Designing a minibinder against a bacterial SgcJ/EcaC family oxidoreductase

The starting design is an 89-residue minibinder with three helices: SEKVESSFQWFLQNLLNLYYAIRGFEFAKKAKKKGGKKEDVDKAGEDLFFAILFFLEALSEFLSDLKNNASPEEIKRYLEQLERFIKSL

Its target is a bacterial SgcJ/EcaC family oxidoreductase: MKRTFTVIAMLLIIPSFVAGQTTGSKAGRIVSTHDEDVIRKVLADFIASWNKHDARAFSMVFAEDADFTNVRGMSAHGRAEVEKFHAPLFATRFKDTHQKITDTKIRFIKPDVAAVDARWEMTGAKNPEGQDIPLRKGLLNFVMTKENDKWFITVMHNMDLPESR

Backbone model:
Amino acid sequence: MKRTFTVIAMLLIIPSFVAGQTTGSKAGRIVSTHDEDVIRKVLADFIASWNKHDARAFSMVFAEDADFTNVRGMSAHGRAEVEKFHAPLFATRFKDTHQKITDTKIRFIKPDVAAVDARWEMTGAKNPEGQDIPLRKGLLNFVMTKENDKWFITVMHNMDLPESR
Amino acid sequence: SEKVESSFQWFLQNLLNLYYAIRGFEFAKKAKKKGGKKEDVDKAGEDLFFAILFFLEALSEFLSDLKNNASPEEIKRYLEQLERFIKSL
């Protein structure tokens, strides 16, 4: 009686443990979905701060030691330098611009490191001749990292994607 | 050298911003002669004014960093990079 009861209890426990452990894809998907939602919120803040032309708010989505590189290969190193880099642009050349992300691909390299590709479109930009560019397109490549349960842009490279050149 | 690199990158960006503001002002004036709005010239003029001020600030910072933090070899290298950048405009 005691041995038969022990076997039944062990069988009931084993399926529960195996089921709980083998549903790790459900738990992993929930964790990954949460981190993806947080990452998408950071990208939304990146775009919202650009569209407000607010260099301080724009800098806050970057890691403290972030590397920023624009479409011309110009760079800024660190959050403070990202703010300083954009303040003149948001006051002048980009003050009438409006940007949106049209497509996002998120790839987790590690649980706390993501590679993110974001296609963007922008209106209100001018070419070097001062003419309006009807719709400027580009691709942002991010390395994002999780620090203290928050996600930041740690590396950014940007490129123009002109359809007709 | 890290300080100089940072102020150099910011200086180049503000030099480019000034270049765009100059060209934007020229375009707005030309467009006004063809029936464009005075308001567009005024906006481009305001952009040019601030672009000049930002450029002068960035130039002052870069020159100070060159004087205080750069070797003669680094100064030569930055001057060569600047020459190439200007020629690319």

All structures and outcomes here are computed predictions, untested by experiment.

The binder's first helix runs from target E81, past M74, F85 and L89, to the loop around P128. Its second helix forms salt bridges with target K84, K95 and D96, and its third touches target M74. Each step alters the incumbent, the best design so far, and every change names a binder residue.

1. L16H, F27L and E61K replace a leucine lying against target R72 and M74, a ring resting on target G130 and Q131, and a glutamate paired with target K84. Does the variant retain less affinity than the incumbent? Prediction: yes, far less. No reliable pose emerges. Lysine facing K84 may be repelled, but the three changes cannot be separated.

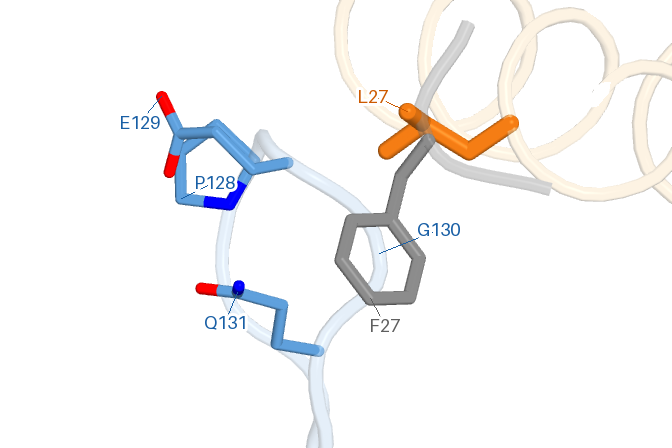
F27L beside target P128, E129, G130 and Q131, with the old side chain gray, the new one orange and target residues blue. These views use one predicted model apiece and draw its polar contacts as dashes; the description keeps to bonds found in a majority of the models.

2. L16I and E61R revisit two of those sites, while F50M replaces a second-helix ring that grazes target T92. Gain, loss or no change? Prediction: a large loss. I16 and M50 keep their predecessors' contacts, but R61 puts positive charge near target K84, and binder W10 leaves target P88. Repulsion in place of a salt bridge is a plausible cause.

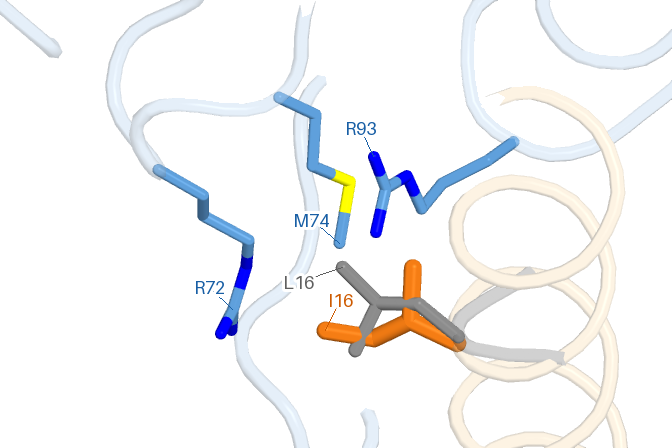
L16I with target R72, M74 and R93.

3. W10F replaces a first-helix tryptophan that lies against target K84 and P88 and hydrogen-bonds to the K84 backbone. Which binds more strongly, variant or incumbent? Prediction: neither; they look about equivalent, and the incumbent stays. F10 touches target K84, F85 and P88 without the hydrogen bond, suggesting that the ring matters more than that bond.

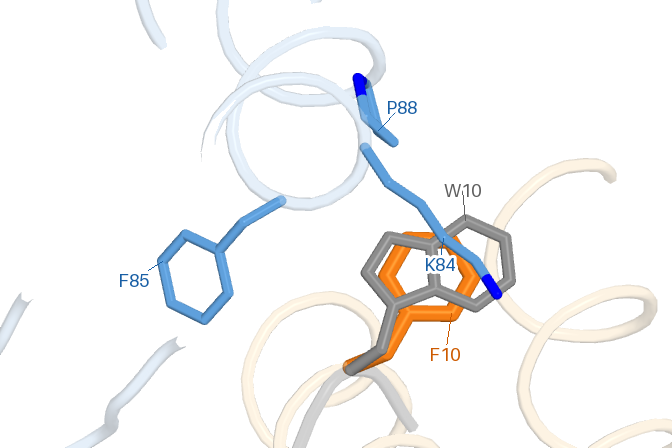
W10F with target K84, F85 and P88.

4. Y20D replaces a first-helix tyrosine nestled against target R93, N127 and P128. Is this a gain-of-binding variant? Prediction: no, it loses heavily. D20 forms a salt bridge with target R93, and binder R23 another with target E129, but position 20 leaves N127 and P128, and binder F27 leaves target G130. The new charge pairs apparently cannot replace a broad ring against the loop.

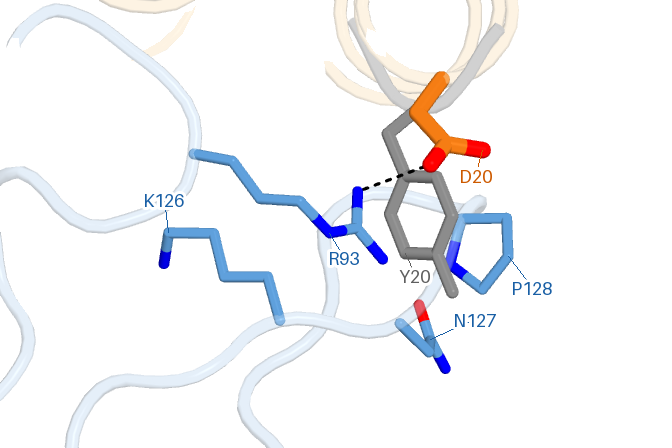
Y20D with target R93, K126, N127 and P128.

5. W10S, L12E and Q13L all fall in the first helix. W10 meets target K84 and P88, L12 brushes M74, and Q13 lies among M74, F85 and L89. Tighter, looser or the same? Prediction: much looser. L13 keeps the glutamine's neighbours and E12 leans on target M74, but S10 hardly reaches K84, and binder N14 leaves target P88. Losing the ring is a likely contributor, though untested alone.

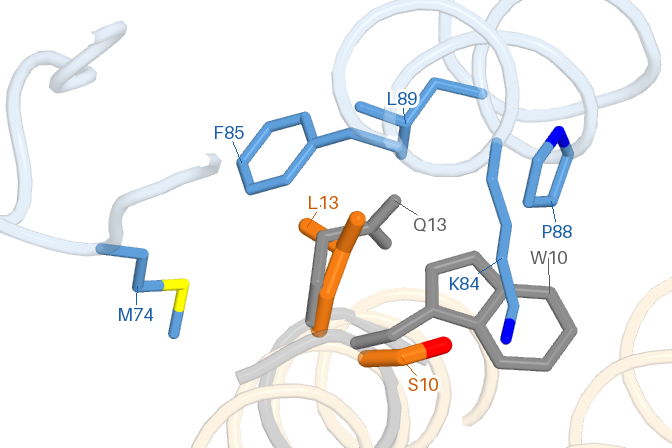
Q13L and W10S with target M74, K84, F85, P88 and L89.

6. L16K puts a positive charge where leucine meets target R72 and M74. Does the variant retain less affinity? Prediction: yes, far less. The model cannot place it with confidence. With target R72 and R93 nearby, charge repulsion is a reasonable inference.

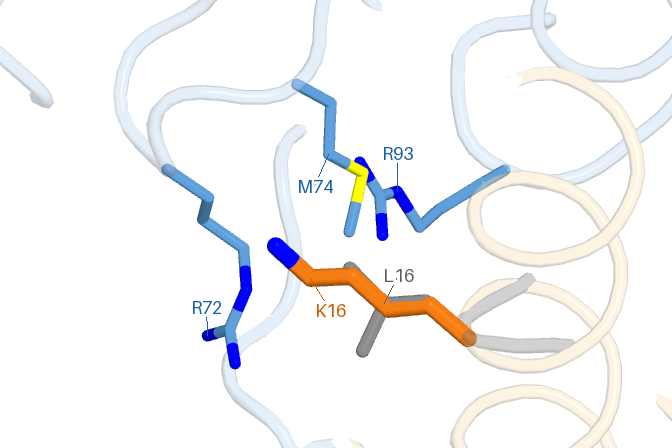
L16K, laid onto the earlier design's pose, with target R72, M74 and R93.

7. K43I and E61R replace the second-helix partners of target D96 and K84, while L89I alters the binder's last residue, which skims target R72. Gain, loss or no change? Prediction: a large loss. There is no dependable pose to inspect. Removing both salt bridges could explain it, although no single change can be blamed.

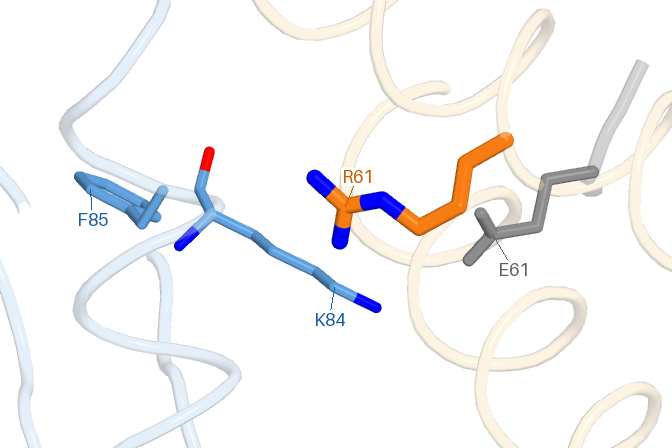
E61R with target K84 and F85.

8. L16A shortens the side chain against target R72 and M74, and E61D shortens the partner of target K84. Which ranks higher? Prediction: the incumbent binds far more strongly. The variant's placement is uncertain. Alanine offers little surface and aspartate has less reach than glutamate, so either may contribute.

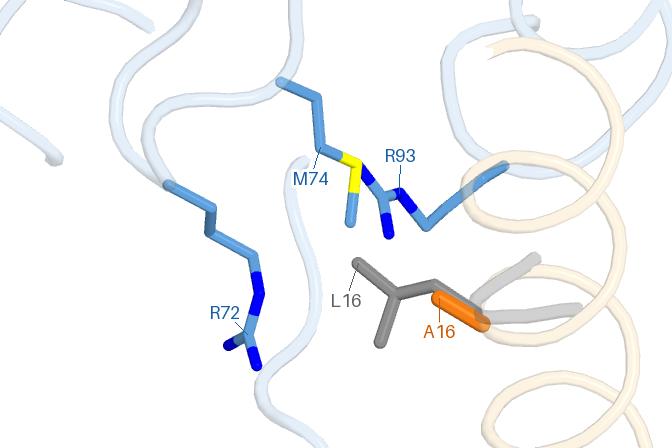
L16A, laid onto the earlier design's pose, with target R72, M74 and R93.

9. L16D puts a negative charge in place of the leucine against target R72 and M74. Should it count as a gain-of-binding variant? Prediction: yes, it gains binding and becomes the incumbent. D16 forms salt bridges with target R72 and R93 while still touching M74. Binder L12 settles against target M74 and binder R23 against target E129, though binder N14 leaves target P88. Together with lysine's result, this suggests that the site rewards a charge complementing its arginines.

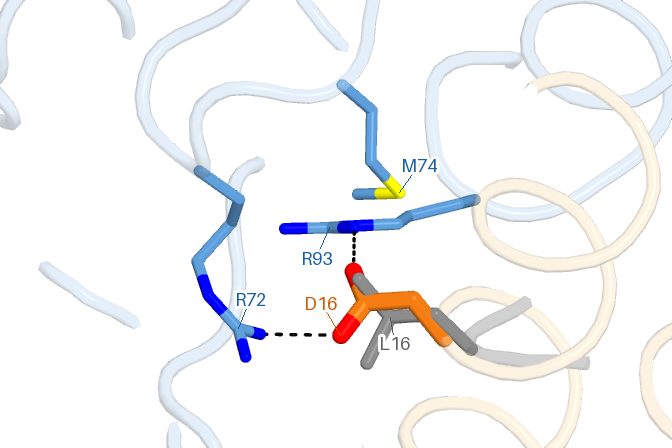
L16D with target R72, M74 and R93.

10. With D16 in place, L12W enlarges a residue touching target M74, and Y20D again removes the ring from target R93, N127 and P128. Tighter, looser or the same? Prediction: looser. W12 adds contact with target G73, and binder Q9 gains a hydrogen bond to target S75. D20 pairs with R93 but misses the loop, which probably costs binding as in step 4.

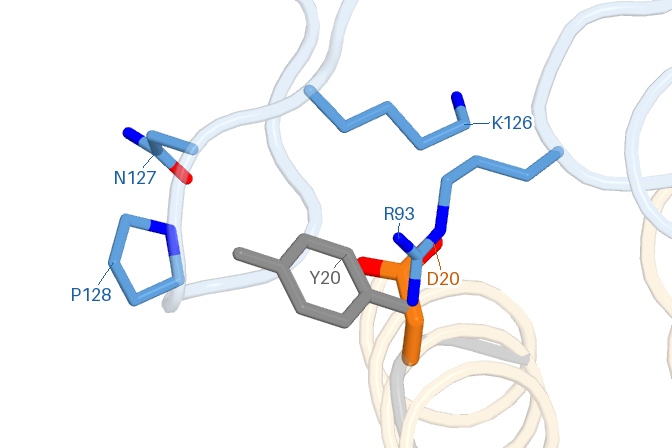
Y20D with target R93, K126, N127 and P128.

11. K43E, D47S and F85E come together. Binder K43 touches target K95 and pairs with D96, binder D47 touches target T92 and pairs with K95, and the binder's own F85, in the third helix, meets target M74. Does the variant retain less affinity? Prediction: yes, far less. E43 faces the like charge of D96, S47 keeps only T92, and E85 finds no lasting partner. Binder N14 returns to target P88, but the lost charge pairs and hydrophobic contact presumably outweigh that.

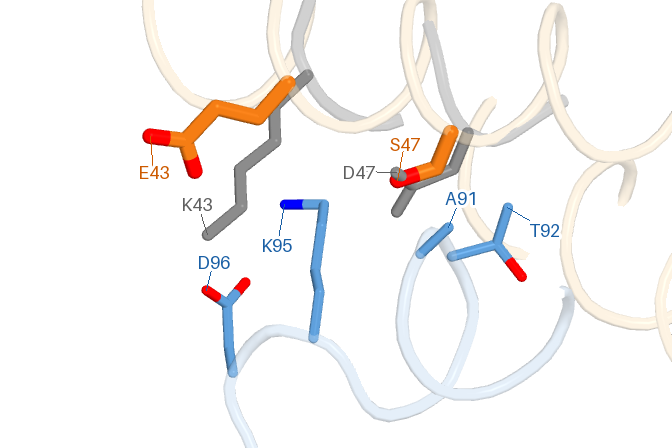
D47S and K43E with target A91, T92, K95 and D96.

12. N17I replaces a first-helix asparagine that touches target L89 and hydrogen-bonds to T92, and E61D shortens the partner of target K84. Gain, loss or no change? Prediction: a large loss. I17 lies against target P88 and L89, binder N14 regains P88, and D61 keeps the salt bridge. The missing hydrogen bond to T92 is a suspect, but E61D also appeared in step 8 and may share the blame.

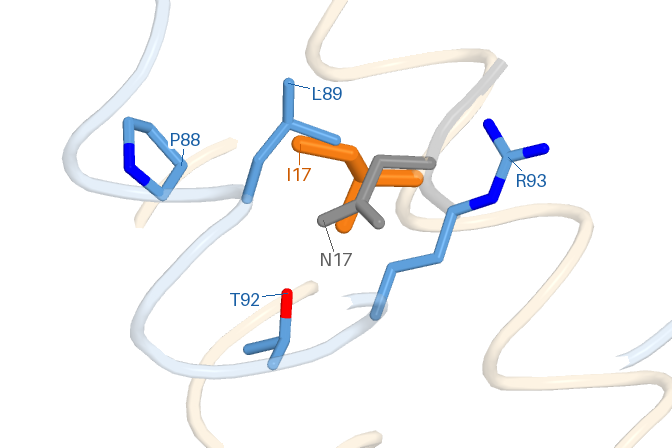
N17I with target P88, L89, T92 and R93.

13. Q13F replaces the glutamine among target M74, F85 and L89, and F50I replaces the ring grazing target T92. Which binds more strongly? Prediction: the variant appears stronger, and both changes carry forward. F13 additionally reaches target F68 and S75, I50 sits more firmly against T92, and binder Q9 and W10 gain target F85. Binder W10 loses its backbone hydrogen bond, and binder F54 leaves target A91. Better hydrophobic packing is a likely explanation, though neither change is isolated.

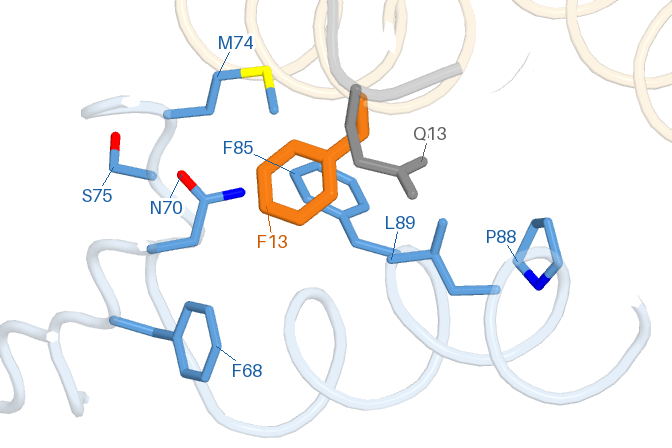
Q13F with target F68, M74, S75, F85 and L89.

14. W10Y, F13L and R23K all alter the first helix. W10 touches target K84, F85 and P88; F13 touches F68, M74, S75, F85 and L89; and R23 touches P128 and E129. Is this a gain-of-binding variant? Prediction: yes, and it becomes the incumbent. Y10 keeps target K84 and F85, L13 keeps M74 and F85, and K23 keeps P128. Each touches less than before, so the contacts do not explain the gain. Leucine is evidently acceptable at 13, which points toward the other changes in step 5.

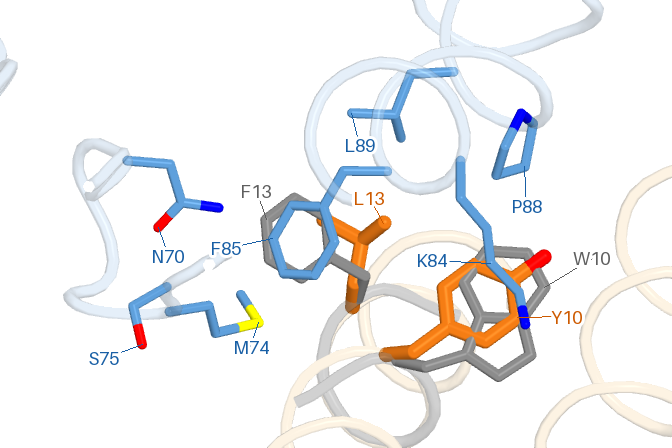
F13L and W10Y with target M74, K84, F85, P88 and L89.

15. L13R, G24K and F27S replace the leucine against target M74 and F85, a first-helix glycine just reaching target G130, and the ring on target G130 and Q131. Tighter, looser or the same? Prediction: much looser. R13 touches target M74, F85 and L89, K24 brushes K126, and S27 hydrogen-bonds to the E129 backbone. Binder Y20 loses target N127 and P128 and its hydrogen bond to R93. Both charge in a hydrophobic patch and a weakened hold on the loop may contribute.

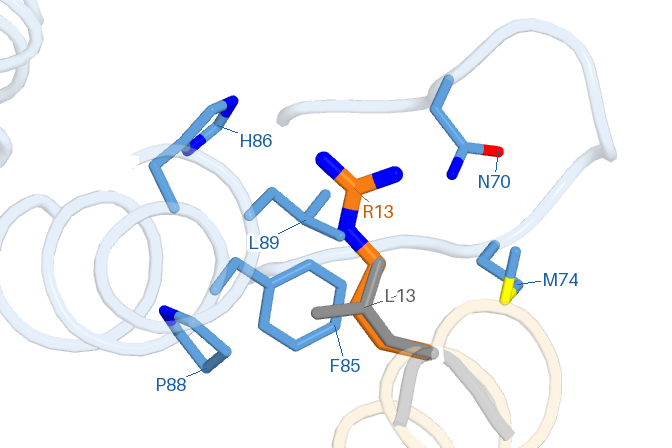
L13R with target M74, F85, P88 and L89.

The best design comes from step 14 and carries W10Y, Q13L, L16D, R23K and F50I. It has a confidently modelled interface and is predicted to bind far better than the start: SEKVESSFQYFLLNLDNLYYAIKGFEFAKKAKKKGGKKEDVDKAGEDLFIAILFFLEALSEFLSDLKNNASPEEIKRYLEQLERFIKSL

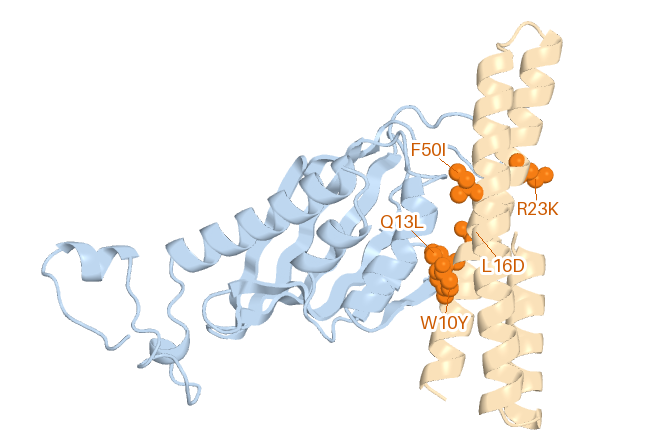
The final complex, with the target pale blue, the binder pale orange and side chains that differ from the start as orange spheres.

What does this target want? The predictions favor a first helix with aspartate at 16, facing target R72 and R93, and tyrosine at 20, spanning target R93 and the P128 loop. Lysine at 16 and aspartate at 20 are each unfavorable on their own, so a salt bridge is no guarantee of improvement. Position 10 accepts different aromatic rings beside target K84.

On evidence from combined changes, the predictions also favor leucine or phenylalanine at 13 against target M74 and F85, asparagine at 17 and isoleucine at 50 beside target T92, and phenylalanines at binder 27 and 85. They favor keeping binder D47 opposite target K95, binder E61 opposite target K84, and binder K43, although its bridge to target D96 is absent from the final model. They argue against placing like charges together or trading interface rings for small polar side chains.